Substitutions in an antibody Fv designed against ClpS

The target was the ATP-dependent Clp protease adapter protein ClpS from Myxococcota, or possibly one domain of it: MANDPKRRSDDTDSDLATEQKRKVEKAKRWQVVFHNDNYTTKWFVVDVLVRFFHMDETSALSFMLVVHSTGRGVAGVYTKDVAETKAKLVQEHAREYGMPLRLTVEPDDD

The starting Fv was: VH: QVQLVQSGAEVKKPGSSVKVSCKASGGIFRRQVIHWVRQAPGQGLEWMGGILPMFGLADYNQRFKGRVTITADESTSTAYMELSSLRSEDTAVYYCARSRERGFSPDGFRYWGQGTLVTVSS VL: DIVMTQTPLSLSVTPGQPASISCRSSQSLVNSNGKTILHWYLQKPGQSPQLLIYFLSNRASGVPDRFSGSGSGTDFTLKISRVEAEDVGVYYCMQDLQEPYTFGQGTKLEIK

In silico complex, binder last:
Amino acid sequence: MANDPKRRSDDTDSDLATEQKRKVEKAKRWQVVFHNDNYTTKWFVVDVLVRFFHMDETSALSFMLVVHSTGRGVAGVYTKDVAETKAKLVQEHAREYGMPLRLTVEPDDD
Amino acid sequence: QVQLVQSGAEVKKPGSSVKVSCKASGGIFRRQVIHWVRQAPGQGLEWMGGILPMFGLADYNQRFKGRVTITADESTSTAYMELSSLRSEDTAVYYCARSRERGFSPDGFRYWGQGTLVTVSS
Amino acid sequence: DIVMTQTPLSLSVTPGQPASISCRSSQSLVNSNGKTILHWYLQKPGQSPQLLIYFLSNRASGVPDRFSGSGSGTDFTLKISRVEAEDVGVYYCMQDLQEPYTFGQGTKLEIK
Repeated sequence: MANDPKRRSDDTDSDLATEQKRKVEKAKRWQVVFHNDNYTTKWFVVDVLVRFFHMDETSALSFMLVVHSTGRGVAGVYTKDVAETKAKLVQEHAREYGMPLRLTVEPDDD
Repeated sequence: QVQLVQSGAEVKKPGSSVKVSCKASGGIFRRQVIHWVRQAPGQGLEWMGGILPMFGLADYNQRFKGRVTITADESTSTAYMELSSLRSEDTAVYYCARSRERGFSPDGFRYWGQGTLVTVSS
Repeated sequence: DIVMTQTPLSLSVTPGQPASISCRSSQSLVNSNGKTILHWYLQKPGQSPQLLIYFLSNRASGVPDRFSGSGSGTDFTLKISRVEAEDVGVYYCMQDLQEPYTFGQGTKLEIK
């Protein structure tokens, strides 16, 4: 893979400012949040956490219990594009299995 | 091809325990919930609980509170249901079952074992 | 617990005639995605239960089209358009929306 860090360094200040703003926006963090419901089985939730969020089994069980007890939990923190893709894929998978699991993508302002 | 094969019939005395096995073939055992359902003679069907083998994660019908233990052995693709402190009203056929191909879907129980008769008598 | 109540508990039908079995749940079986988590089984004499209908109205593989399911959130019906001798057995409705998963008490279908 080729890096291109200096290709347009001499063109304009506008190009440099655009690149810096784009880097800042890329670094902004977004949470993928699981929401508790009365219908999605705990078995499905832990499988999703292992397969889509790469949690080990102990962490997946602990997270599922947190969602159950508090109503919500943050499964991971990512760039916006990654967070949105993960939430979309997981909810499509849940729908395929007949589960109403809801994920939201929320700014990580903390 | 999904197949669930159960252990043979048992005769037990009140106060003892029974452990019924369910060997699964077809699909990915560790990712498929195995359920247990019993049927007393001339009676309807009663869900007892289920297990996801991957985590040893079991869930139970509370009416069996403390008397049922469901386990799984990934190396043999076998689920087990143990019922303790047996009573005469526990005389029943015990089935293992699972949902369609994916094992998690709430689309009913597509695959059933042949059933295991457990008779509890003094 | 969601209570599943079937009527009638016994049904005797002349071959070739229609049959209808009702099931009522103590609460709605519709999940937040709008899917109705209600299934029907037939247990033929001496056999394990077999899935007939899943998600209210979908026939399981190999089930003849004379079987159909319908209903609302709490009231459900299994219909057999023309009863045949092989349809003898006990029919159960079932929900796996919420634990504990529960069955109706069964409807025995006989040929008269």

Antibody residues carry H: or L: for the heavy or light chain and are numbered sequentially along each chain; target residues have no prefix. None of these antibodies was made or assayed, so all structures and binding effects are predictions.

The site included a helical face bearing K42, W43, F44, V46, D47, V50, R51, E57, L61 and M64. It extended over the loop residues N38, Y39 and T41, and over a helix ending in R95, E96 and Y97 that ran into a loop at G98, M99 and P100. The starting heavy chain covered the face around W43, while the light chain met the loops. Each candidate was built from and compared with the best design so far, called the reference.

1. H:R102I/L:N31V was predicted to be harmful and was dropped. In the reference, L:N31 in CDR-L1 hydrogen-bonded to the backbone of G98, while H:R102 in CDR-H3 only grazed Y97. The candidate could not be placed reliably on the target. A valine side chain cannot make that hydrogen bond, which may account for the loss, but the two substitutions were not separated.

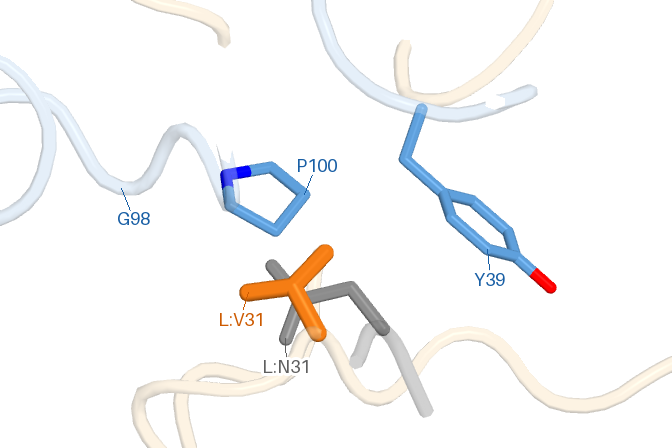
L:N31V near Y39, G98 and P100, with the old side chain in gray, the new one in orange and target residues in blue. Dashes in these pictures mark polar contacts in a single prediction; a bond that most other predictions lack is treated as absent in the text.

2. With H:F55V, predicted binding was greatly improved, and this became the reference. The CDR-H2 phenylalanine had rested against V46, V50 and E57; valine kept V46 and E57. H:L52 took over contact with V46 from H:L57, and H:P106 reached M99. The smaller hydrophobic side chain probably let the loop settle more comfortably against the helices.

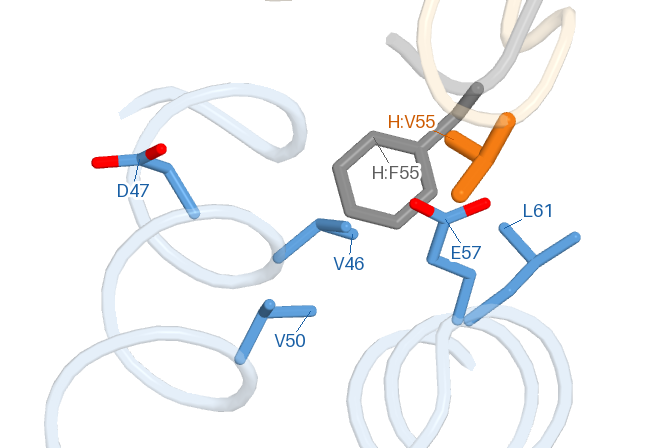
H:F55V with target residues V46, D47, V50, E57 and L61.

3. H:D59W was predicted to be strongly deleterious and was not kept. This CDR-H2 aspartate had formed a salt bridge with K42 and leaned against W43. No trustworthy binding geometry emerged with tryptophan. Removing the charge and adding a large ring beside W43 could each have contributed.

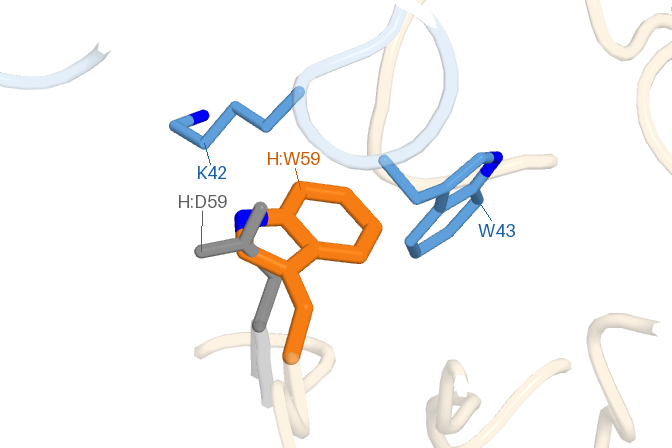
H:D59W beside target residues K42 and W43.

4. The pair H:R30Y/H:G50F was predicted to be very damaging, so the reference stood. H:R30 in CDR-H1 had made a salt bridge with E57, and H:G50 in CDR-H2 had lain just within reach of W43. The new complex was too uncertain to interpret. Tyrosine cannot replace the positive charge, and a ring in place of glycine might crowd W43, but either substitution could have been responsible.

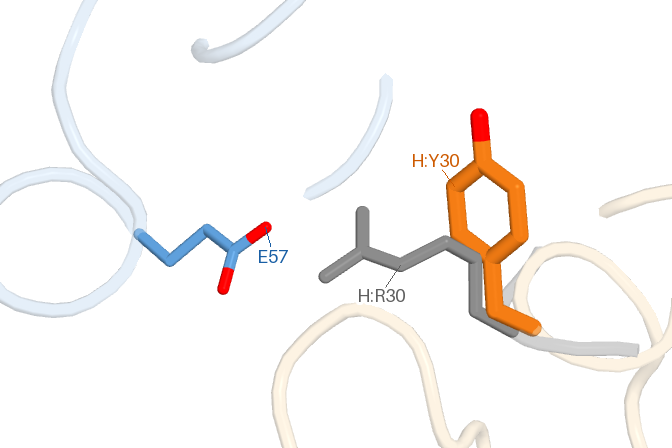
H:R30Y and target residue E57, with the candidate overlaid on the earlier design's pose.

5. Predicted binding was sharply reduced by H:L57V/L:E99Y, which was discarded. H:L57 in CDR-H2 had touched K42, W43, L61 and M64, with its backbone hydrogen-bonded to W43. L:E99 in CDR-L3 had only brushed W43. The candidate had no dependable placement. Valine may have been too short to fill the leucine's space, although the added tyrosine could also have interfered.

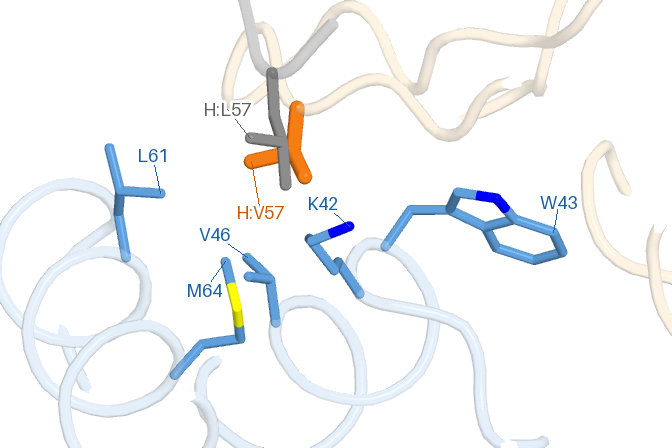
H:L57V among target residues K42, W43, V46, L61 and M64.

6. H:L52H was predicted to be highly harmful, and leucine stayed. This CDR-H2 side chain had been nestled against W43 and V46. Histidine gave no reliable complex to inspect, but a polar, flat ring is plausibly a poor match for that nonpolar patch.

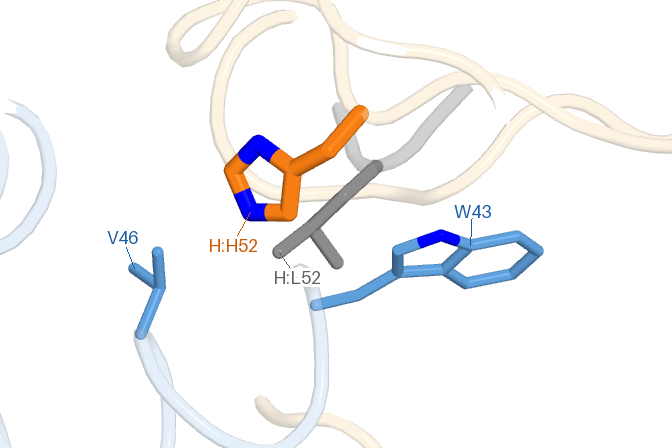
H:L52H next to target residues W43 and V46.

7. H:F104I/L:L97M was predicted to be beneficial, and both substitutions were carried forward. In CDR-H3, isoleucine retained the phenylalanine's contacts with F44, D47 and Y97 but missed W43 in this model. In CDR-L3, methionine lay against Y39 as leucine had. Elsewhere, H:V55 gained L61, L:N31 gained P100, and H:R31 stopped pressing on the similarly charged R51. A better overall fit seems likely, though neither substitution can be credited alone.

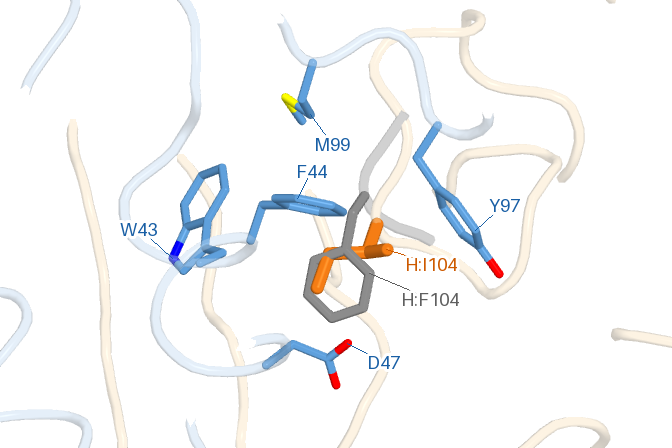
H:F104I with target residues W43, F44, D47, Y97 and M99.

8. For H:I104F/L:K35I, predicted binding was much reduced, and the reference was retained. The restored phenylalanine touched W43 in place of Y97, while L:I35 in CDR-L1 met G98 as the lysine had. Contacts between H:V55 and L61 and between H:E101 and Y97 disappeared. This was consistent with a preference for isoleucine at H:104, but replacing the lysine might have carried its own cost.

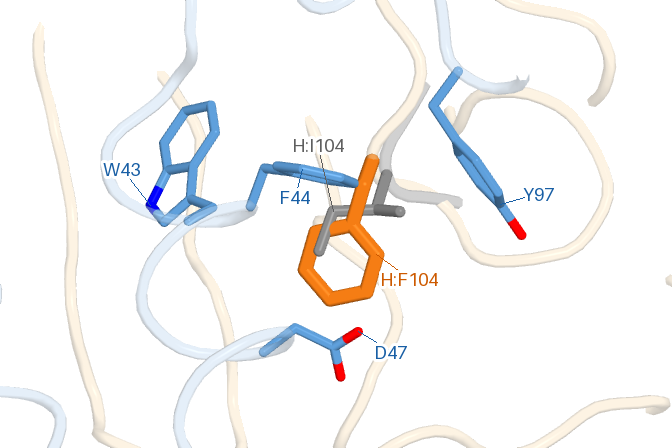
H:I104F with target residues W43, F44 and D47.

9. H:P106L was predicted to be advantageous and entered the reference. The CDR-H3 proline had sat against G98 and M99. Leucine kept M99 and made a main-chain hydrogen bond with the backbone of Y97. Proline lacks an amide hydrogen and restricts backbone shape, so removing it may have enabled this pairing. L:I37 and L:F55 also replaced L:K35 against G98, while H:L57 lost M64 and H:R102 lost its packing against Y97.

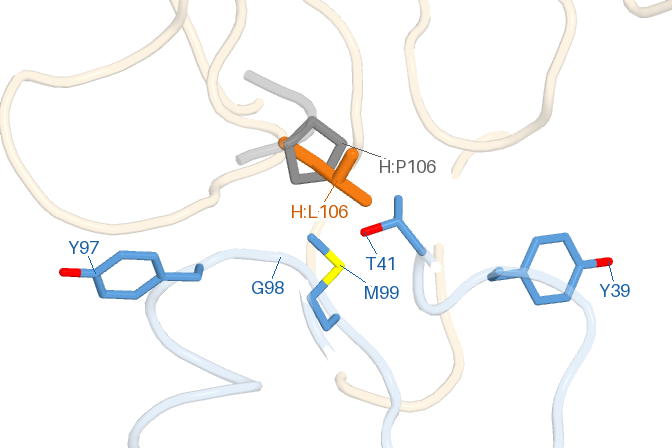
H:P106L near target residues Y39, T41, Y97, G98 and M99.

10. H:V55K was predicted to be severely damaging and was set aside. Valine had contacted V46, E57 and L61. Lysine kept the latter two and hydrogen-bonded to T58, but lost V46 and formed no salt bridge with E57. The new bond, even with H:R31 now clear of R51, apparently could not make up for the valine's compact nonpolar fit.

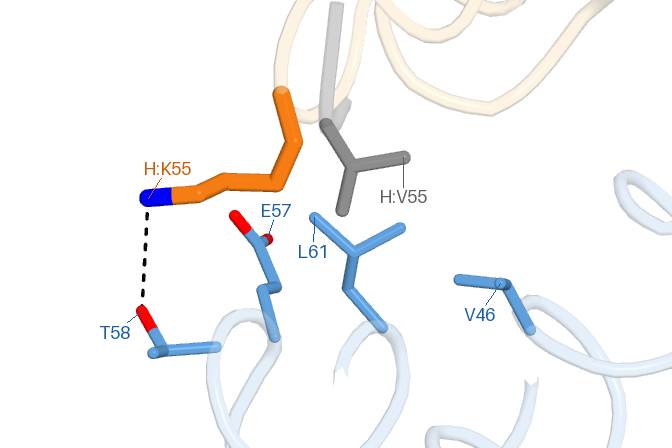
H:V55K with target residues V46, E57, T58 and L61.

11. H:S105V reduced predicted binding, so serine was kept. This CDR-H3 residue had both rested on Y97 and hydrogen-bonded to its backbone. Valine touched F44, Y97 and M99, but that bond vanished, along with the neighboring H:L106 bond to Y97, the H:L106 contact with M99 and the L:I37 contact with G98. Gains elsewhere included a salt bridge from H:D59 to K42, which the reference by then lacked. The hydrogen bonds at this helix end seem to have been worth more than extra hydrophobic contact.

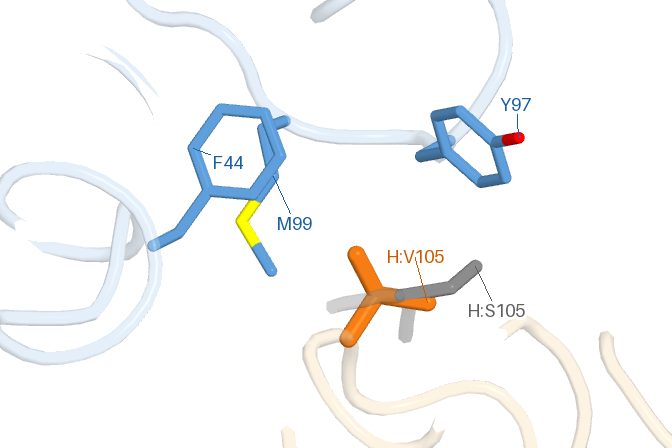
H:S105V beside target residues F44, Y97 and M99.

12. H:V33F was predicted to be markedly deleterious and was rejected. The CDR-H1 valine had sat against W43. With phenylalanine the antibody shifted, leaving the ring only skimming K42, L61, M64 and L65. H:L52 and H:V55 both lost V46, and the H:L57 backbone lost its bond to W43. Most likely the ring was too large for the space beside W43.

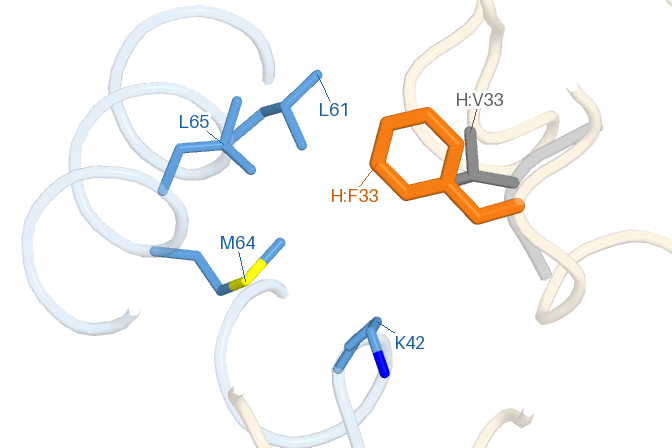
H:V33F with target residues K42, L61, M64 and L65, with the old antibody overlaid on the new pose.

13. With H:V55Y, predicted binding was greatly reduced, and valine remained. Tyrosine touched E57, T58 and L61 and hydrogen-bonded to both the side chain and backbone of T58. Salt bridges also appeared from H:D59 to K42 and from H:R102 to D47. However, V46 lost contact with both H:55 and H:L52, and H:I104 lost the W43 contact it had in this reference. As with phenylalanine and lysine, a larger side chain here seemed to compromise the hydrophobic fit.

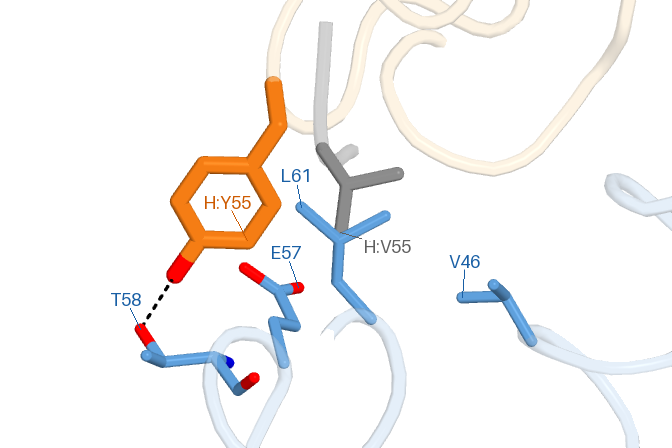
H:V55Y with target residues V46, E57, T58 and L61.

14. H:D59I was predicted to be very harmful and was not adopted. Aspartate had contacted W43; isoleucine touched W43 and L61, and the antibody moved on the target. Together with the tryptophan result, this suggested a preference for a small polar or acidic residue near K42. The salt bridge was absent from this reference, however, so the contacts did not fully explain the penalty.

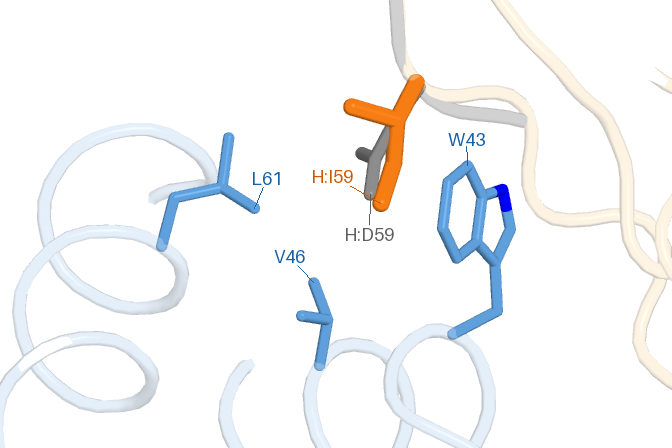
H:D59I with target residues W43, V46 and L61, with the old antibody overlaid on the new pose.

The best design overall was candidate 9, carrying H:F55V/H:F104I/H:P106L/L:L97M. Its predicted binding was greatly improved over the start, and its interface was modelled with confidence. Its sequence was: VH: QVQLVQSGAEVKKPGSSVKVSCKASGGIFRRQVIHWVRQAPGQGLEWMGGILPMVGLADYNQRFKGRVTITADESTSTAYMELSSLRSEDTAVYYCARSRERGISLDGFRYWGQGTLVTVSS VL: DIVMTQTPLSLSVTPGQPASISCRSSQSLVNSNGKTILHWYLQKPGQSPQLLIYFLSNRASGVPDRFSGSGSGTDFTLKISRVEAEDVGVYYCMQDMQEPYTFGQGTKLEIK

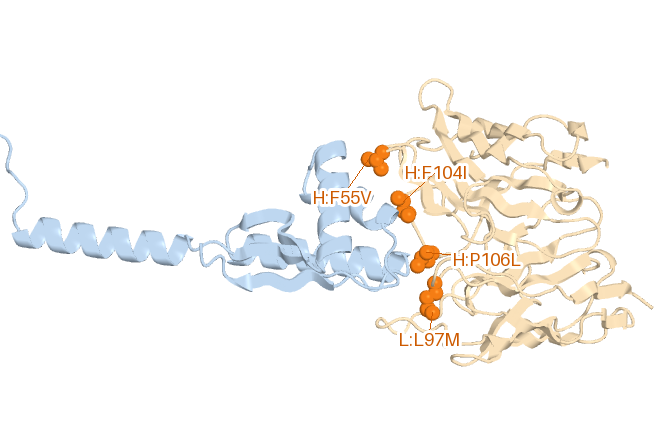
The whole final complex, with the target in pale blue, the antibody in pale orange and side chains that differ from the start as orange spheres.

For this target, the predictions favored modestly sized aliphatic side chains against the helical face: H:V33, H:L52 and H:L57 around W43, and H:V55 against V46 and L61. H:I104 by F44 and L:M97 on Y39 were favored as a pair. At the helix end and its loop, the predictions favored hydrogen bonds to the target backbone, with serine at H:105 and leucine rather than proline at H:106, both bonding to Y97. They also supported keeping H:D59 and, less certainly because they were only changed in pairs, H:L57, H:R30 opposite E57 and L:N31 at G98.

The choices predicted to be worth avoiding were an aromatic ring at H:33, aromatic or long charged side chains at H:55, histidine at H:52, and hydrophobic replacements at H:59 or H:105. Added contacts elsewhere did not rescue predicted binding in candidates that gave up the packing of H:55 on V46 or the hydrogen bonds to Y97.